# Interface variants of a minibinder against a DJ-1/PfpI domain-containing protein

The binder covered an exposed β-strand edge and the neighboring, largely hydrophobic helices of a DJ-1/PfpI domain-containing protein from Bacillota. The 93-residue minibinder paired its fifth strand with that edge and laid its first helix across the helical surface. All structures and effects on binding described here were computed, and none was measured.

Target sequence: MLCSQESYDFSHERFKAFICTGALPLGKSGILKGKKATTYHLSQGKRQKQLEDFGATIGSEAIVTEGNIITSRGPSTALGVAFKLLEMLTSTEEAEKTKELMGF

Starting binder sequence: GPYDRDVEIDGTTIRREGETSWRLRSPRFEMTVSFSTDDDDPDIRDALRGQANNILVLALLFEHPDADVPVYPPPPAARDDDAIVIVVRRRPQ

The two are predicted to dock like this:
Amino acid sequence: MLCSQESYDFSHERFKAFICTGALPLGKSGILKGKKATTYHLSQGKRQKQLEDFGATIGSEAIVTEGNIITSRGPSTALGVAFKLLEMLTSTEEAEKTKELMGF
Amino acid sequence: GPYDRDVEIDGTTIRREGETSWRLRSPRFEMTVSFSTDDDDPDIRDALRGQANNILVLALLFEHPDADVPVYPPPPAARDDDAIVIVVRRRPQ
């Protein structure tokens, strides 16, 4: 095997989140083909259909995680997305402490 | 908000990189946050700016839990032209 999970240097891996229609340019690039993702869900699903046409499988959750990429439905999800990203880069324990500090 | 100008707190900086984009650099993280919208309404743009601030503040609080920083409410409703993009990595130690 050319790579293994133990040999990856996660210090160089970028984690990305695309909130609301932010996923559409990413989908157009082809990166989301065969991956679970979401985007803005209102307007009769127009944006989710566009993302599906780019090859994504539309998740039903407000926040969808696929490897190092998070997509979400709208700006109200922004803090939840940021917590998830930072939890992934640190730990569940740190994320829970920060939630308590901010009153969540 | 408090990130309209460059900020430095105990080894962490936040710098505005454009009208709608910011970069946080801390001992553990490098994060960029940007937004876009087709709406010229300054109240909509201010609400999205507040969300960008909230994201940056969260990363700041992971590094500096004692920091006294404001958090803003989310926009009242999502619009189908709004986007927020976050890119973050853990910096090498």

Each variant was made from, and compared with, the best design at that point, called the parent. All mutations were in the binder.

## 1. Phe29→Val and Pro65→Leu

Binder Phe29, on the fourth strand, rested against target Leu86, Leu89 and Thr90, while binder Pro65, in a loop, grazed target Leu101. Predicted affinity fell sharply. No reliable complex was obtained, so lost hydrophobic packing and a disturbed loop both remained possible causes.

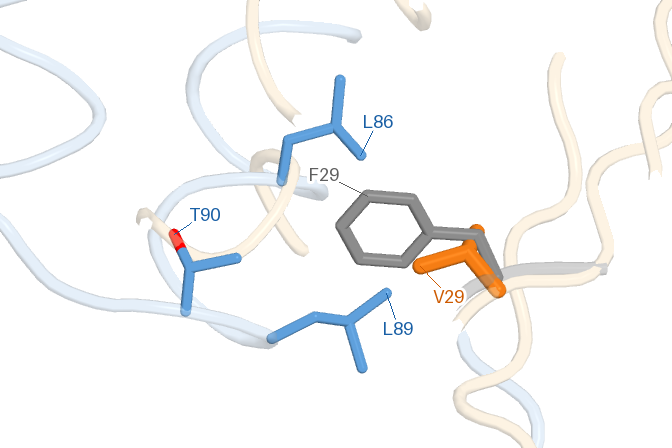
Phe29→Val overlaid on the parent's pose, with the old side chain gray, the new one orange, and target Leu86, Leu89 and Thr90 blue. Dashes in these pictures mark polar contacts in a single prediction; some don't hold up in repeat predictions, and the text doesn't count them.

## 2. Asp82→Arg and Ile86→Thr

On the binder's pairing strand, Asp82 hydrogen-bonded to target Thr21, and Ile86 paired with target Ala17 and touched target Leu85. The variant ranked far lower. Both positions lost their backbone hydrogen bonds, suggesting that one or both mutations loosened the strand pairing.

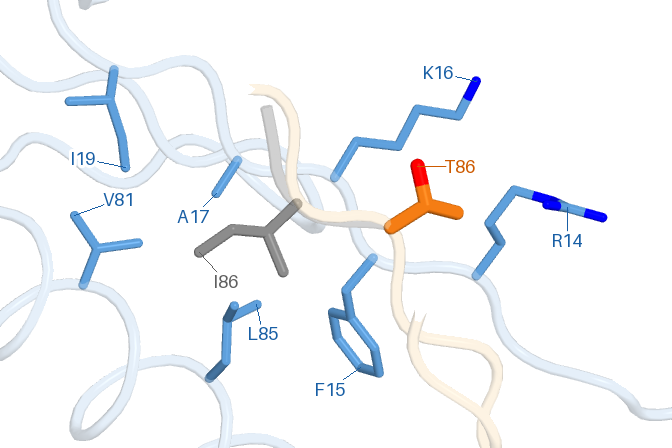
Ile86→Thr near target Phe15, Lys16, Ala17 and Leu85.

## 3. Leu58→Val and Val87→Asp

Leu58 of the binder helix contacted target Ala82, Phe83 and Leu86, and Val87 of the pairing strand lay against target Arg14 and Lys16. Predicted affinity rose, and this variant became the parent. Binder Asp87 formed a salt bridge with target Arg14, while Val58 traded target Leu86 for Met102. A carboxylate beside basic residues plausibly helped, although neither mutation was tested alone.

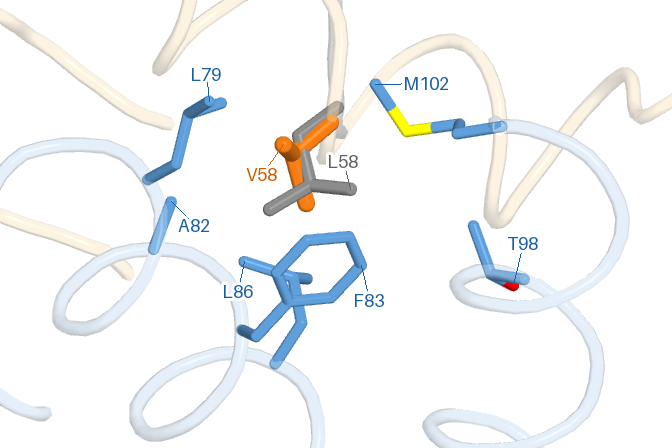
Leu58→Val among target Ala82, Phe83, Leu86 and Met102.

## 4. Pro65→Val and Arg91→Lys

In the binder's loops, Pro65 only brushed target Leu101, and Arg91 had no consistent partner. The pair scored far below the parent, and its placement on the target was uncertain. The contacts did not explain this, though proline's rigidity may have supported the binder's shape.

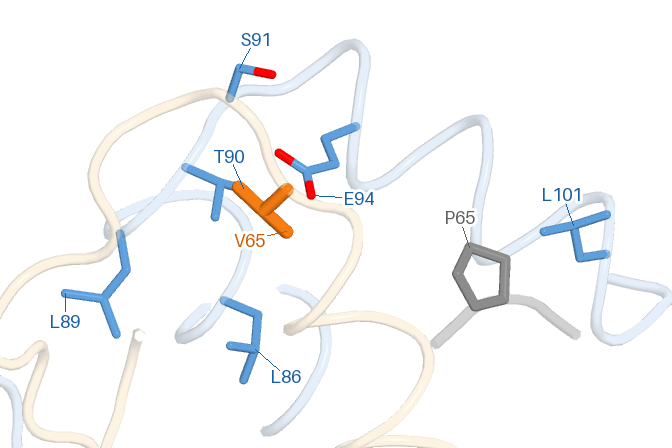
Pro65→Val overlaid on the parent's pose, with target Thr90, Glu94 and Leu101.

## 5. Phe29→Arg and Ile84→Val

Binder Phe29 covered target Leu86, Leu89 and Thr90, and binder Ile84 paired with target Ile19. The variant was predicted to bind much more weakly. Val84 preserved the pairing, but Arg29 made little contact, and the salt bridge from binder Arg28 to target Glu94 disappeared. A charged side chain probably suited the leucine patch poorly.

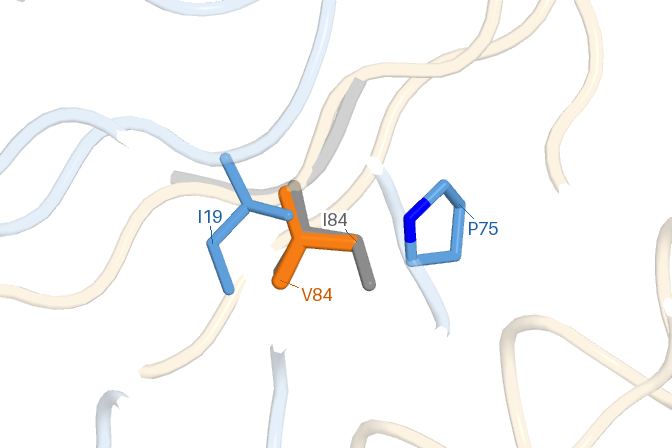
Ile84→Val with target Ile19 and Pro75.

## 6. Ala78→Met

Binder Ala78, in the loop before the pairing strand, touched target Tyr40 and Pro75. Methionine left predicted affinity essentially unchanged and was not kept. It reached target Tyr40, His41, Arg73 and Gly74, but wider contact there apparently added little.

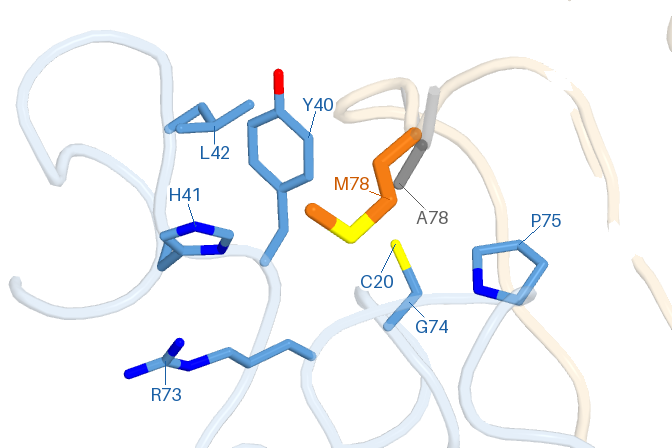
Ala78→Met beside target Tyr40, His41, Arg73 and Gly74.

## 7. Ala59→Phe

Ala59, on the binder helix, touched only target Leu86. The variant ranked higher and became the parent. The ring spanned target Leu85, Leu86 and Leu89, although binder Arg28 lost its salt bridge and binder Phe62 lost some packing. A larger hydrophobic side chain may have filled space that alanine left open.

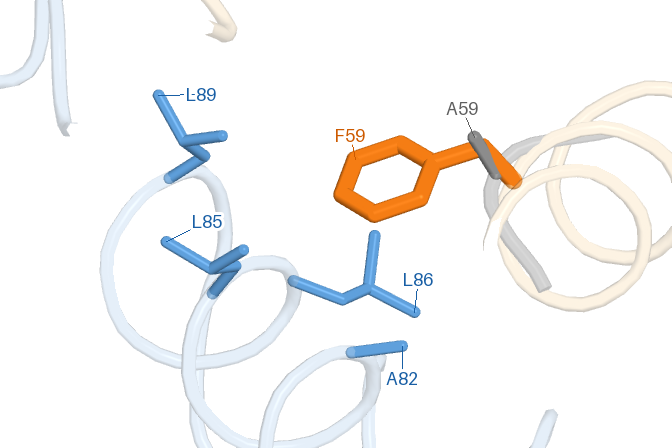
Ala59→Phe with target Ala82, Leu85, Leu86 and Leu89.

## 8. Ile55→Tyr and Ala83→Lys

Ile55 of the binder helix sat against target Ala78 and Ala82, while Ala83 of the pairing strand skimmed target Ile19 through Gly22. The combination was computed to be strongly unfavorable. Tyr55 additionally reached target Ile19, and Lys83 met target Thr21, Gly22 and Pro25, but binder Leu48 and Gln51 lost contact with target Pro75. The added bulk may have unseated the helix.

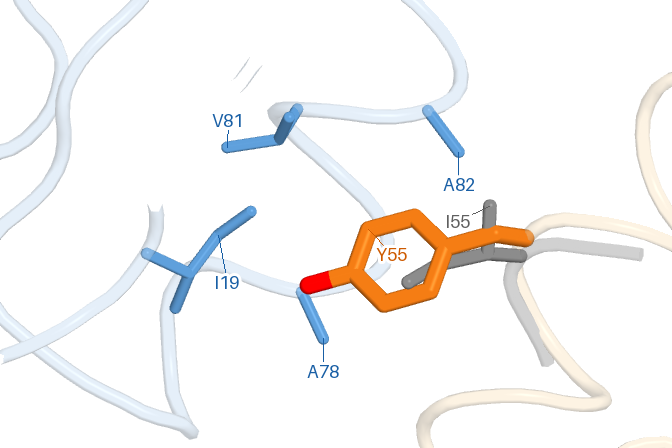
Ile55→Tyr among target Ile19, Ala78, Val81 and Ala82.

## 9. Ala78→Trp

In this parent, binder Ala78 contacted only target Tyr40. With tryptophan, the design ranked about level, and the parent was retained. The indole added target Gly74 and Pro75, again suggesting that extra packing from this loop mattered little.

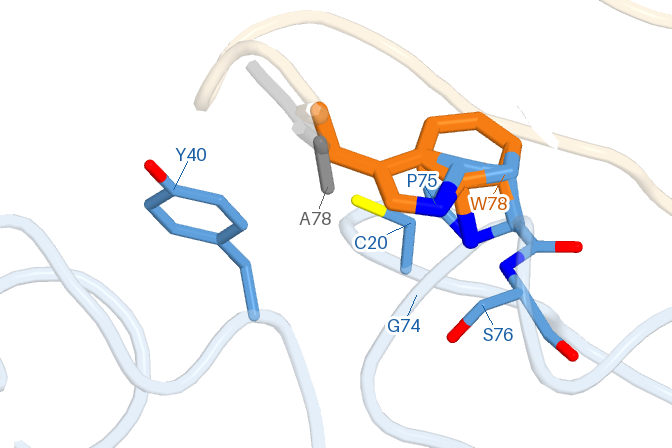
Ala78→Trp beside target Tyr40, Gly74 and Pro75.

## 10. Phe59→Val and Val88→Ile

Binder Phe59 lay on target Leu85, Leu86 and Leu89, and binder Val88 paired with target Phe15 while touching Leu85 and Leu89. Predicted affinity held steady, leaving the parent in place. Ile88 kept the same partners, whereas Val59 had no lasting contact. The larger isoleucine might have compensated, but the contacts did not show it.

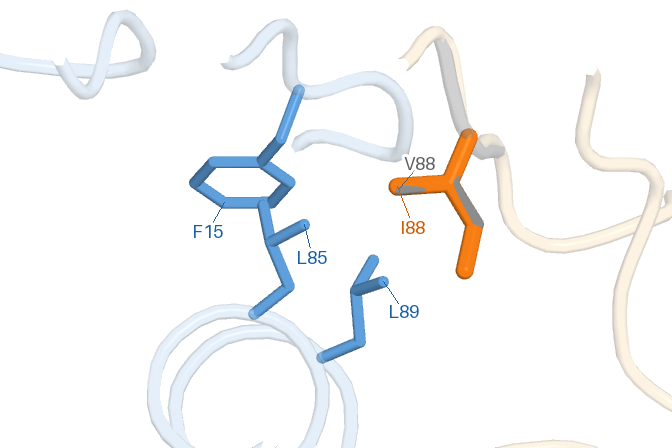
Val88→Ile against target Phe15, Leu85 and Leu89.

## 11. Ile84→Val and Ile86→Asp

Binder Ile84 and Ile86 paired with target Ile19 and Ala17, respectively. This variant scored well below the parent, by a wide margin. Both positions disengaged, and the binder shifted. Because Val84 had preserved pairing in variant 5, the likelier cause was placing aspartate's charge in a hydrophobic site.

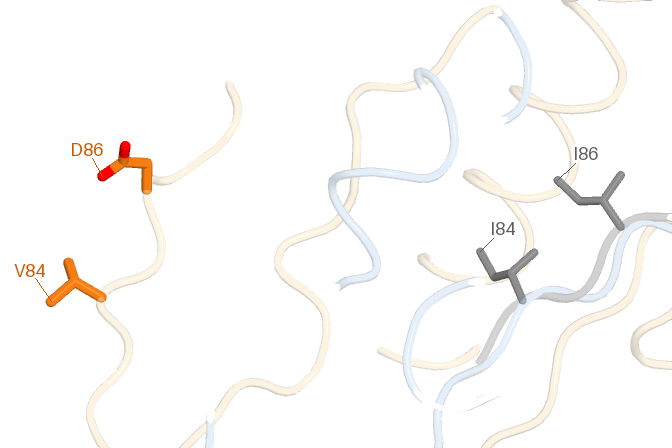
Ile86→Asp and Ile84→Val, with the parent overlaid on the new pose and no target residue near enough to draw.

## 12. Phe29→Met and Phe59→Leu

Both binder phenylalanines contacted target Leu86 and Leu89. Their replacement was computed to be roughly neutral and was not carried forward. Met29 kept only target Leu89, which binder Arg90 now also leaned on, and Leu59 had no stable contact. Hydrophobic character may therefore have mattered more than aromatic rings.

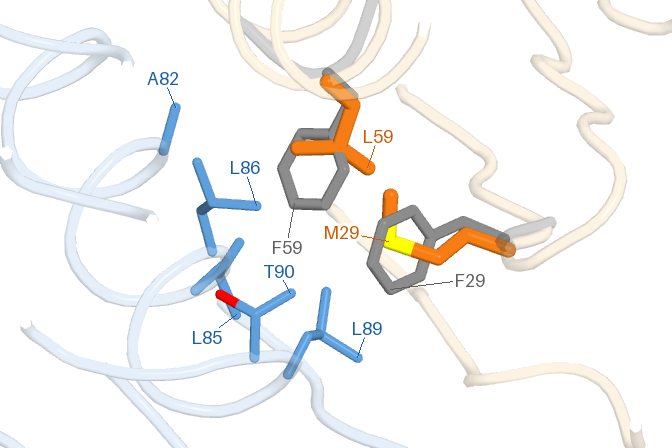
Phe29→Met and Phe59→Leu with target Leu85, Leu86, Leu89 and Thr90.

## 13. Ala78→Trp and Asp82→Val

Binder Ala78 touched target Tyr40, and binder Asp82 hydrogen-bonded to target Thr21. The ranking hardly moved, so the parent stayed. Trp78 only grazed the tyrosine, while Val82 kept the hydrogen bonds and added target Cys20 and Pro75. Those bonds used the binder's backbone, which probably made the carboxylate dispensable.

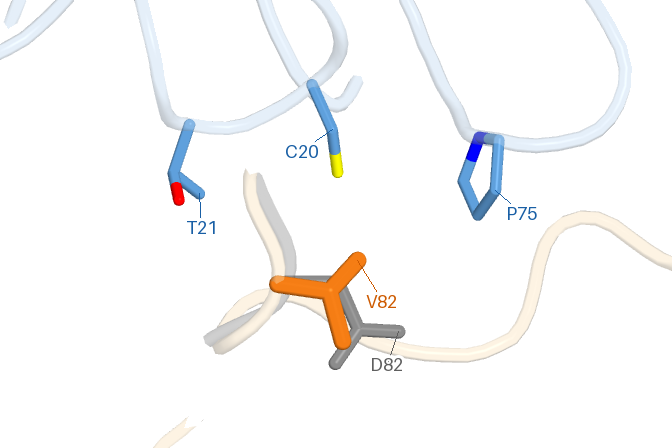
Asp82→Val near target Cys20, Thr21 and Pro75.

## 14. Arg28→Val and Phe59→Met

Binder Arg28, in a loop, lightly touched target Leu89 and Thr90, and binder Phe59 covered the leucine patch. The variant was predicted to bind about as tightly as the parent and was set aside. Val28 made no regular contact, and Met59 retained only target Leu86. Together with variants 10 and 12, this suggested that direct contacts did not fully explain the gain in variant 7.

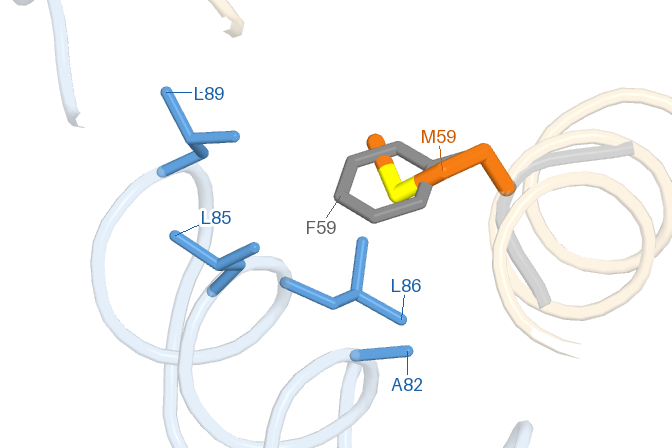
Phe59→Met with target Ala82, Leu85, Leu86 and Leu89.

## 15. Ala78→Ser and Asp82→Val

Binder Ala78 and Asp82 engaged target Tyr40 and Thr21, respectively. The pair scored on a par with the parent, which was kept. Ser78 brushed target Tyr40 and Leu42, and Val82 again preserved the backbone bonds, consistent with a tolerant loop beside an intact strand.

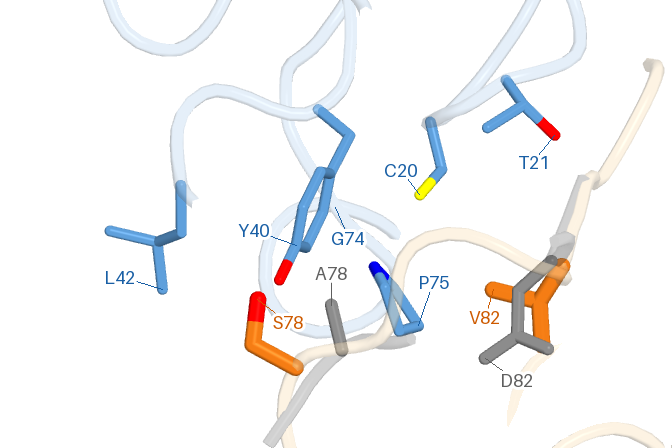
Asp82→Val and Ala78→Ser near target Cys20, Thr21, Tyr40 and Pro75.

## 16. Pro65→Val and Ile86→Tyr

Binder Pro65 lay at the fringe of target Leu101, and binder Ile86 fitted against target Ala17 and Leu85. Predicted affinity fell steeply, and no dependable bound arrangement emerged. Tyrosine may have been too large, but Pro65→Val had also accompanied the drop in variant 4, so the effects could not be separated.

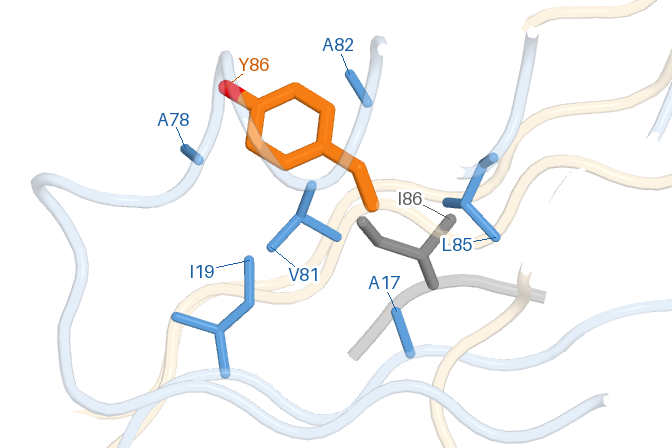
Ile86→Tyr overlaid on the parent's pose, with target Ala17, Ile19, Val81 and Leu85.

## 17. Leu61→Val and Ala83→Leu

Leu61 of the binder helix contacted target Met102, and binder Ala83 lay loosely along target Ile19 through Gly22. The variant ranked alongside the parent and was not adopted. Val61 touched target Thr98, Leu101 and Met102, and Leu83 touched target Gly22, apparently with little net benefit.

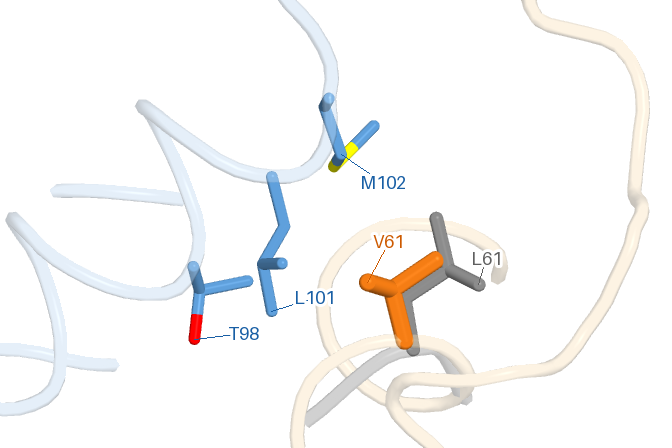
Leu61→Val with target Thr98, Leu101 and Met102.

## The best design and what the predictions favor

Variant 7, carrying Leu58→Val, Ala59→Phe and Val87→Asp, was the best overall. It ranked far above the starting design, and its interface was modelled with confidence.

Final binder sequence: GPYDRDVEIDGTTIRREGETSWRLRSPRFEMTVSFSTDDDDPDIRDALRGQANNILVVFLLFEHPDADVPVYPPPPAARDDDAIVIDVRRRPQ

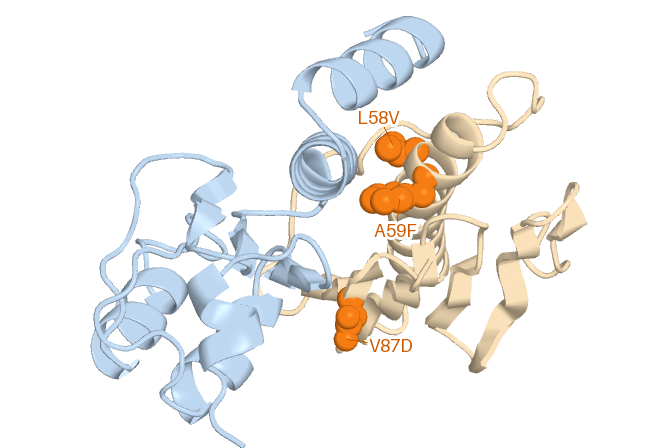
The final complex, with the target pale blue, the binder pale orange, and the side chains from Leu58→Val, Ala59→Phe and Val87→Asp as orange spheres.

The predictions favored a binder strand whose positions 82, 84, 86 and 88 paired through the backbone with target Thr21, Ile19, Ala17 and Phe15. Branched hydrophobic side chains suited binder positions 84, 86 and 88, and aspartate at 87 complemented target Arg14 and Lys16, though its gain was shared with Val58. Binder Ile55, Val58, Phe59, Phe62 and Phe29 covered the target helices, with a sizable hydrophobic residue preferred at 29 and one larger than alanine at 59. Enlarging binder position 78 brought no predicted gain.

The predictions disfavored binders with polar, charged or bulky residues at 86, valine or arginine at 29, arginine at 82, Tyr55 together with Lys83, or a replacement for Pro65. Each of these cautions came from paired mutations, so individual blame remained an inference.